# Minibinder replacements at a thioesterase active site

A phenylalanine sits in one of the site's loops, its aromatic ring offering a greasy surface between an edge strand and short helical stretches. The site belongs to a 4-hydroxybenzoyl-CoA thioesterase family protein from Acetobacteraceae, and the sequence shown may be one domain of it. All structures and binding outcomes here come from computer prediction, with nothing measured in an assay.

Target: MSDFARRFLVHWNDCDPARIVFHANFIRWMDEGFTDMTRARGVDFRALAEADPHFRGSPLVDLRCAFRAPARFGDMLEHRIAPPAFSGGRSFRLAHRFLLDDGTLVAEGEQTRIWGRDEGQGLRAVEMPDEIRARLAG

Starting design: FRYREITIRPKDGDPAKAPVIRELIRRILAHQGDLDPYMNDDSPEGQAEARRLQRAFAERMERWAAELGVELIVIMD

Backbone model:
Amino acid sequence: MSDFARRFLVHWNDCDPARIVFHANFIRWMDEGFTDMTRARGVDFRALAEADPHFRGSPLVDLRCAFRAPARFGDMLEHRIAPPAFSGGRSFRLAHRFLLDDGTLVAEGEQTRIWGRDEGQGLRAVEMPDEIRARLAG
Amino acid sequence: FRYREITIRPKDGDPAKAPVIRELIRRILAHQGDLDPYMNDDSPEGQAEARRLQRAFAERMERWAAELGVELIVIMD
Repeated sequence: MSDFARRFLVHWNDCDPARIVFHANFIRWMDEGFTDMTRARGVDFRALAEADPHFRGSPLVDLRCAFRAPARFGDMLEHRIAPPAFSGGRSFRLAHRFLLDDGTLVAEGEQTRIWGRDEGQGLRAVEMPDEIRARLAG
Repeated sequence: FRYREITIRPKDGDPAKAPVIRELIRRILAHQGDLDPYMNDDSPEGQAEARRLQRAFAERMERWAAELGVELIVIMD
């Protein structure tokens, strides 16, 4: 199993007054990278929702983000997501890292997500299908 | 003056409240530009005002978290 990785450019709109990335954008980028990873691994949330009207995707239930070094307008960032750490069949954790081209660790964090359904009683964590777990693991 | 770490989770550990985490994140991102007026003011007065606004923003995030039932833990330098 290997990391999922993507690269993107830091834009003006990503930065705070000091021309350093506004910290919440790493949180946004963790979500966007998860979506990119799931699509790359053949997990199609739209199709899953179409097949099951009670499916609610993979909601966040815990988020931690640590900021190690600044990233600035014009930097290229490499975003890496480690293979998911499954905790039973209903939840998993994703470790994220953001690196500059010179290898500097800019930020790292962890998402805890569940496999979600709502049958009218509120969102619940439910067992993930084995095929989906296998695809997310890469 | 920088944030070192942010933790966001449902206050009672209740997975049913997971959607409120996304709403908190949305609010934070929608107000990123509130600090832009001080971006290019390097004077002592400008820097003091930027710090004041950064603290006011942290307080606003705390108020949003309280409204939504979300635990927000911010560690600063």

The 77-residue binder pairs its first strand with the target's Leu63, Cys65 and Phe67, and lays its first helix across Ile27, Pro17 and that phenylalanine, Phe22. Replacements are always in the binder, and each mutant is made from the best design so far.

## Ile8Gln and Gln32Ala

Ile8 pairs with and rests against target Leu63. Gln32 hydrogen-bonds to target Asn25 and the backbone of Asn13 and Cys15, and lies against Phe22. With both replacements in place, predicted binding falls steeply. Gln8 has no lasting contact, Ala32 only grazes the target, and the binder shifts. Losing a hydrophobic strand residue or a polar anchor could each be responsible.

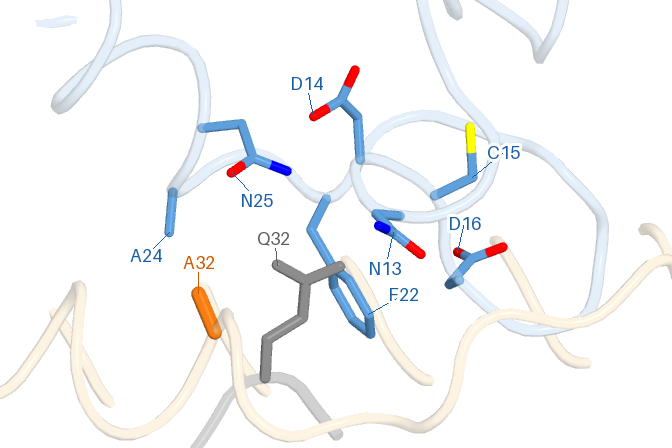
Gln32Ala near target Asn13, Cys15, Phe22 and Asn25, with the old side chain gray, the new one orange and target residues blue. Throughout, dashed lines are the polar contacts of just the one model drawn; the text goes by what most predictions agree on, which may be fewer bonds.

## Arg4Pro and Phe57Ile

Arg4 makes a backbone hydrogen bond with target Phe67, while Phe57 leans on target Phe22. Note: the pair is expected to weaken the complex greatly. Pro4 keeps the backbone bond, but Ile57 hardly reaches Phe22, and binder Gln32 loses target Cys15. Poorer cover of the ring may matter, as may proline's rigidity.

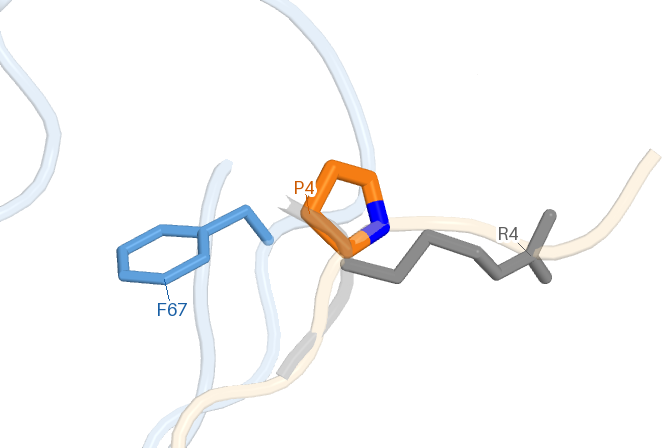
Arg4Pro beside target Phe67.

## Tyr3Lys and Leu29Gln

Tyr3 lies against target His23 and Phe67, and Leu29 against target Ala24, Asn25 and Arg28. The mutant's predicted affinity decreases sharply. No reliable placement of the binder emerges. Both replacements put flexible polar groups where bulky side chains sat, probably removing useful packing.

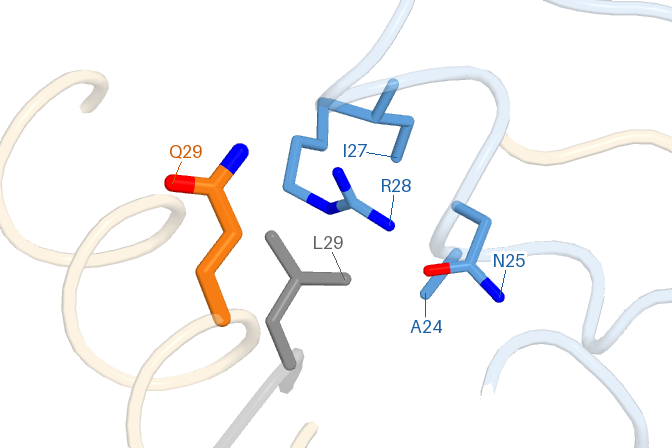
Leu29Gln among target Ala24, Asn25, Ile27 and Arg28.

## Arg2Ser and Ala18Glu

Arg2 has no regular partner, and Ala18 skims target Pro59, Leu60, Val61 and Leu123. Judged against the best design so far, the modelled hold is neither firmer nor looser. Ser2 stays free, while Glu18 meets Pro59 and bonds to the Leu60 backbone. Binder Ile21 loses target Val61, perhaps offsetting the gain.

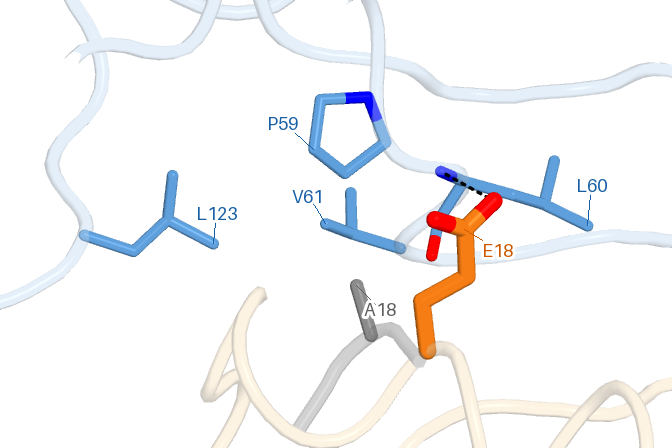
Ala18Glu near target Pro59, Leu60, Val61 and Leu123.

## Ile25Val

Ile25, in the first helix, rests on target Ile27. With Ile25Val in place, predicted binding falls. Valine still reaches Ile27, but binder Ile28 loses target Phe22 and binder Gln32 loses target Cys15. In this setting, the shorter side chain may seat the helix slightly differently.

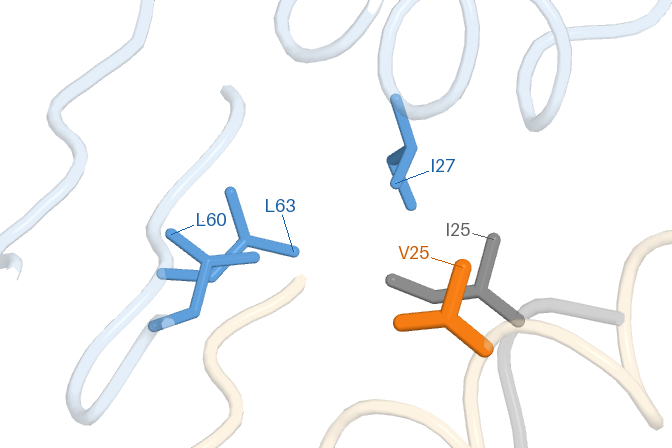
Ile25Val beside target Ile27, Leu60 and Leu63.

## Ile8Val and Met39Ile

Ile8 sits against target Leu63, and Met39 against target Asp16 and Pro17. Note: these replacements are expected to leave the complex about unchanged. Val8 preserves both backbone pairing and packing, and Ile39 meets target Ala18 instead. A branched hydrophobic residue seems sufficient at position 8.

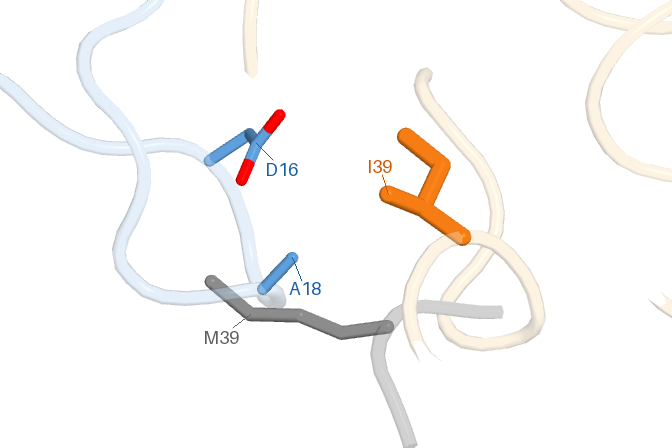
Met39Ile near target Asp16 and Ala18, with the old binder overlaid on the new pose.

## Ile21Gly and Ile25Ala

Ile21 contacts target Leu60 and Val61, and Ile25 contacts target Ile27. Predicted affinity decreases greatly for this mutant. The model finds no convincing bound arrangement. Trimming two side chains on neighboring turns probably hollows out the hydrophobic face, and glycine may also destabilize the helix.

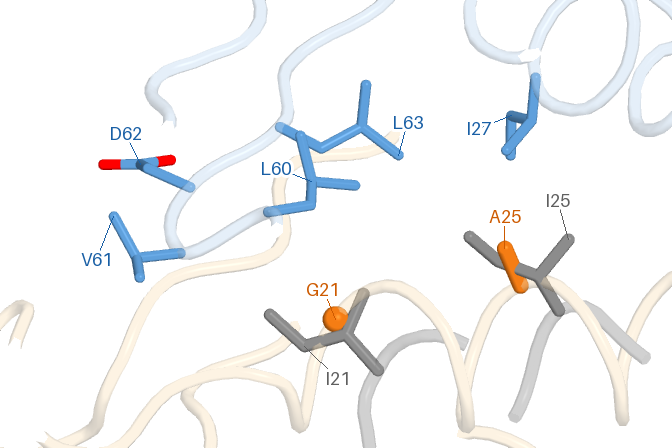
Ile21Gly and Ile25Ala facing target Ile27, Leu60, Val61 and Leu63.

## Val20Glu and Met39His

Val20 makes no consistent target contact, while Met39 touches target Asp16 and Pro17. Against the best design so far, the predicted hold is firmer. His39 hydrogen-bonds to Asp16 and meets target Ile20, and Glu20 stays off the interface. The new bond may help, or glutamate may suit the helix better than valine. Both replacements are carried forward.

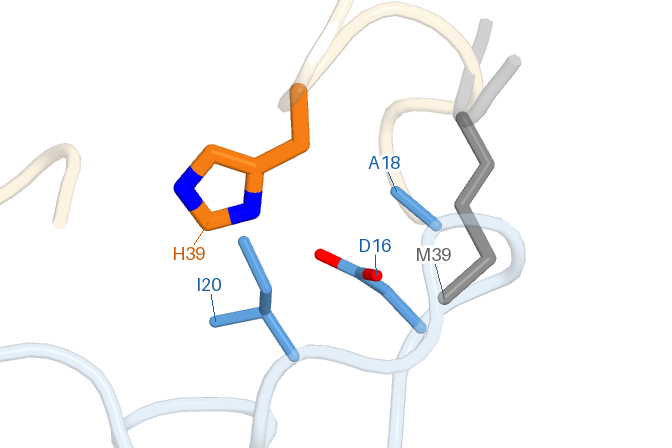
Met39His near target Asp16, Ala18 and Ile20, with the old binder overlaid on the new pose.

## Phe1Glu and Pro15Leu

Phe1 now lies on target Phe67, Ala69 and Pro70, and Pro15 brushes target Val61, Ile114 and Leu123. With both replaced, computed binding stays level. Glu1 lets go, while Leu15 settles against Val61. The changes may cancel, or both positions may matter little.

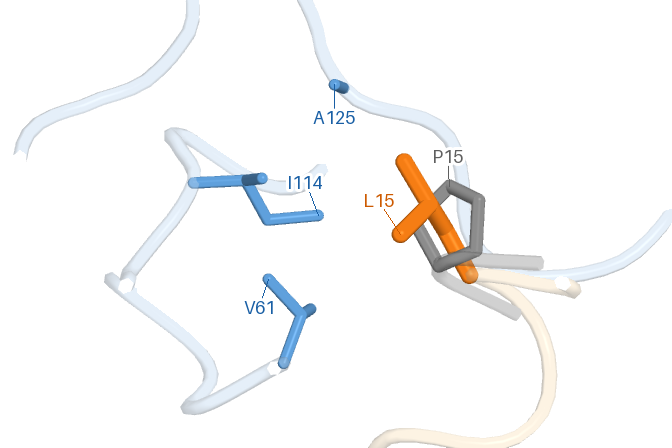
Pro15Leu near target Val61, Ile114 and Ala125.

## Glu5Pro and Ala18Asn

Glu5 lies alongside target Arg64 and Ala66, and Ala18 lightly meets the target around Leu60. Note: this pair is expected to weaken the complex severely. The binder has no dependable pose. Position 18 accepted glutamate earlier, so suspicion falls on proline distorting the pairing strand, although asparagine is not cleared.

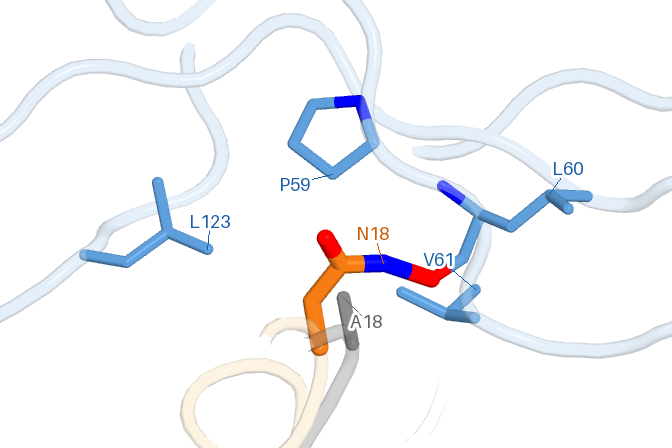
Ala18Asn near target Pro59, Leu60, Val61 and Leu123.

## Ala16Ser

Ala16 only brushes target Leu123. The mutant's predicted affinity is maintained. Serine makes the same glancing contact, suggesting that a small side chain here contributes little either way.

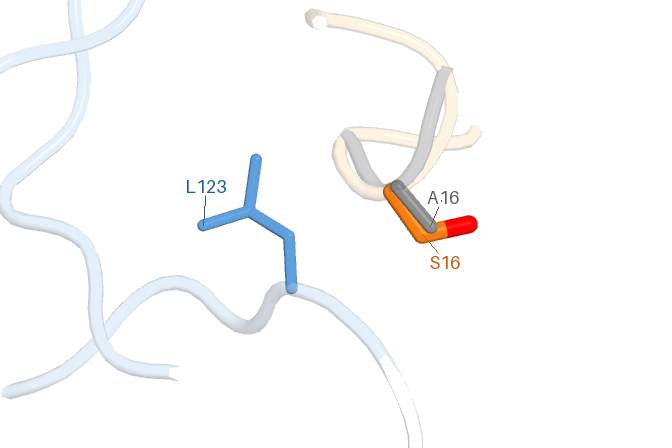
Ala16Ser beside target Leu123.

## Gln32Lys and His39Met

Gln32 bonds to target Asn13, Cys15 and Asn25 and lies on Phe22, while His39 bonds to target Asp16. Compared with the best design so far, the modelled grip is firmer. Lys32 keeps the backbone bonds to Asn13 and Cys15 and rests on Cys15 and Phe22. The restored Met39 spreads over target Trp12, Cys15, Asp16 and Pro17, and binder Leu35 and Tyr38 gain Pro17.

Lysine plausibly suits this spot because its hydrocarbon stem can cover the ring while its amine reaches backbone carbonyls, though the two replacements' effects cannot be separated. Both are kept.

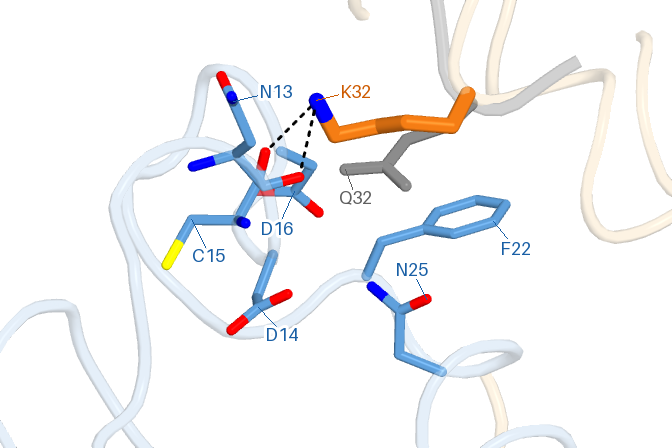
Gln32Lys beside target Asn13, Cys15, Phe22 and Asn25.

## Pro10Ile and Ile25Val

Pro10 now just grazes target Val61, and Ile25 rests on target Ile27. With this pair in place, predicted binding stays level. Val25 retains Ile27, and Ile10 adds packing and a backbone hydrogen bond with Val61, using an amide hydrogen that proline lacks. This may offset the cost valine showed earlier, or the updated design may simply tolerate it.

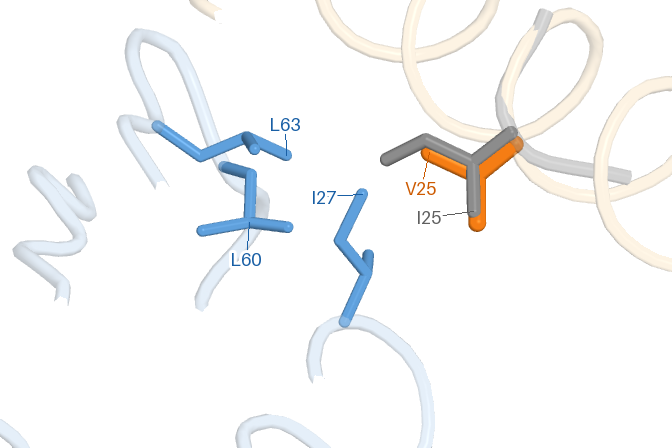
Ile25Val near target Ile27, Leu60 and Leu63.

## His31Gln

His31 lies against target Phe22. Note: His31Gln is expected to strengthen the complex. Glutamine makes only slight contact with the ring, but in the binder's second helix Gln47 gains a bond to the target Pro17 backbone and Gln54 meets target Asp16. The local contacts do not explain the gain, which may come from the helices settling differently. Gln31 is carried forward.

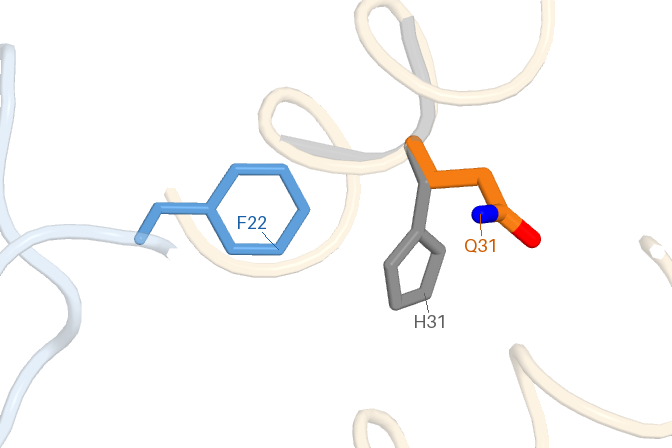
His31Gln beside target Phe22.

## Arg4Ser and Gln31Pro

Arg4 pairs with the target Phe67 backbone, and Gln31 skims target Phe22. The mutant's predicted affinity drops sharply. Ser4 keeps the pairing, but Pro31 loses touch, and binder Lys32 and Leu35 lose target Cys15 and Pro17, respectively. A proline probably disrupts the helix here, though serine may share the blame.

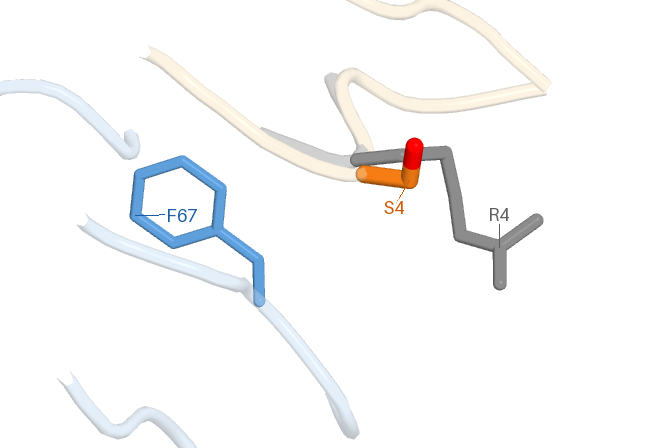
Arg4Ser beside target Phe67.

## Ile6Leu and Tyr38Ser

Ile6 pairs with target Cys65 and touches Phe67, while Tyr38 covers target Pro17. Judged against the best design so far, the predicted hold is much looser. Leu6 keeps its contacts, but Ser38 makes none that last, and binder Lys32 and Met39 lose links to target Cys15. Removing the ring from Pro17 is the likelier cause, since aromatics stack well on proline.

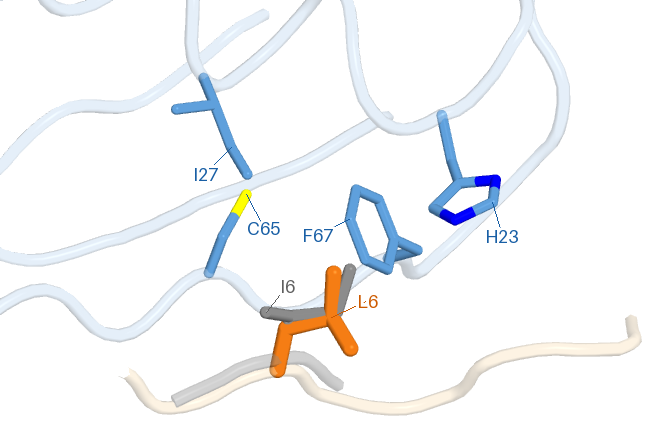
Ile6Leu among target His23, Ile27, Cys65 and Phe67.

## Gln47Thr

Gln47 touches target Pro17 and bonds to its backbone. With Gln47Thr in place, computed binding stays about level. Threonine does not reach the target, and binder Gln54 loses target Asp16. These contacts therefore look dispensable and are unlikely to account for the gain from Gln31.

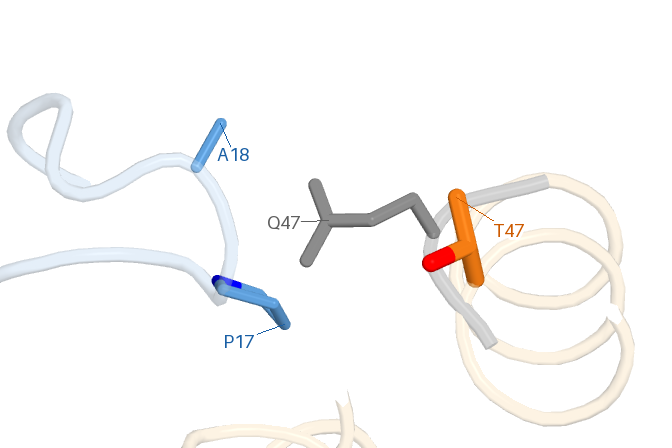
Gln47Thr near target Pro17 and Ala18.

## Arg4Tyr and Met39Arg

Arg4 pairs with target Phe67. Met39 covers target Trp12, Cys15, Asp16 and Pro17 and makes a backbone hydrogen bond to Arg19. Note: the pair is expected to weaken the complex greatly. Arg39 loses steady contact and the binder shifts, while Tyr4 meets target His23 and Phe67 and binder Tyr3 loses both. Arginine may fit the loop poorly, or the new tyrosine may displace its neighbor.

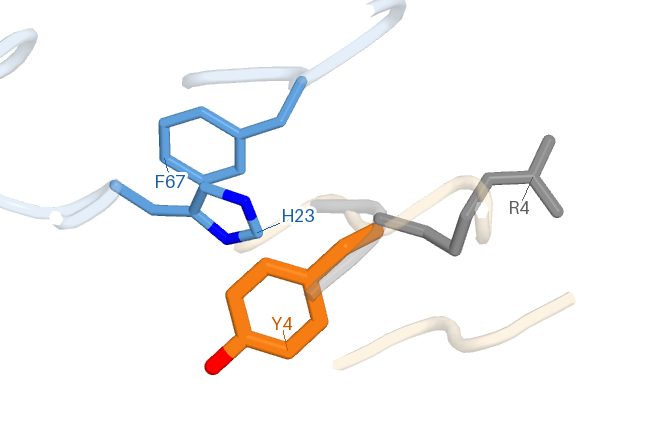
Arg4Tyr beside target His23 and Phe67.

## The resulting design

The best design overall carries Val20Glu, His31Gln and Gln32Lys, with methionine back at position 39. It is predicted to bind far better than the start, with a confidently modelled interface.

Final design: FRYREITIRPKDGDPAKAPEIRELIRRILAQKGDLDPYMNDDSPEGQAEARRLQRAFAERMERWAAELGVELIVIMD

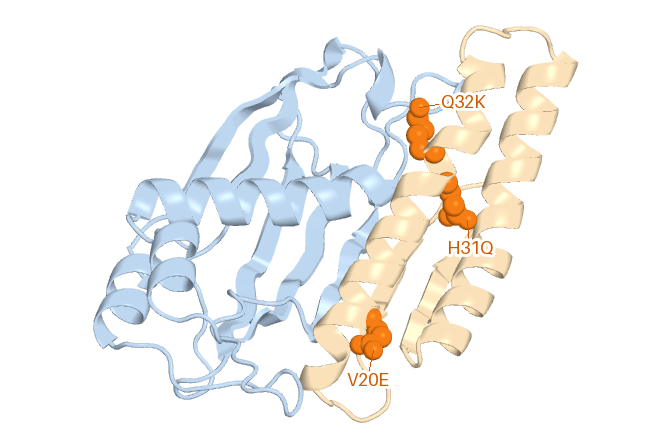
The whole final complex, with the target pale blue, the binder pale orange and side chains that differ from the start as orange spheres.

## What the predictions favor

The target's edge strand favors a regular partner, with binder positions 4, 6 and 8 pairing to Phe67, Cys65 and Leu63. Position 8 takes isoleucine or valine, Tyr3 covers target His23 and Phe67, and Arg9 forms a salt bridge with target Asp62. Arg4 is safest retained, since every mutant replacing it fares badly, although each carries another change.

Along the first helix, the predictions favor substantial hydrophobic side chains at 21, 25 and 29, facing target Val61, Ile27 and Ala24. Position 32 suits a long hydrogen-bond donor, lysine in the best design, reaching past target Phe22 to the Cys15 backbone. Binder Leu35, Tyr38 and Met39 enclose target Pro17, and Phe57 helps cover Phe22. Glutamine is preferred to histidine at 31, while positions 2, 16 and 47 appear permissive.

The changes to avoid are prolines within the pairing strand or the middle of the helix, small or polar substitutes for the main hydrophobic contacts, and probably arginine at 39. Most of these warnings rest on paired replacements, so blame on any single one remains an inference.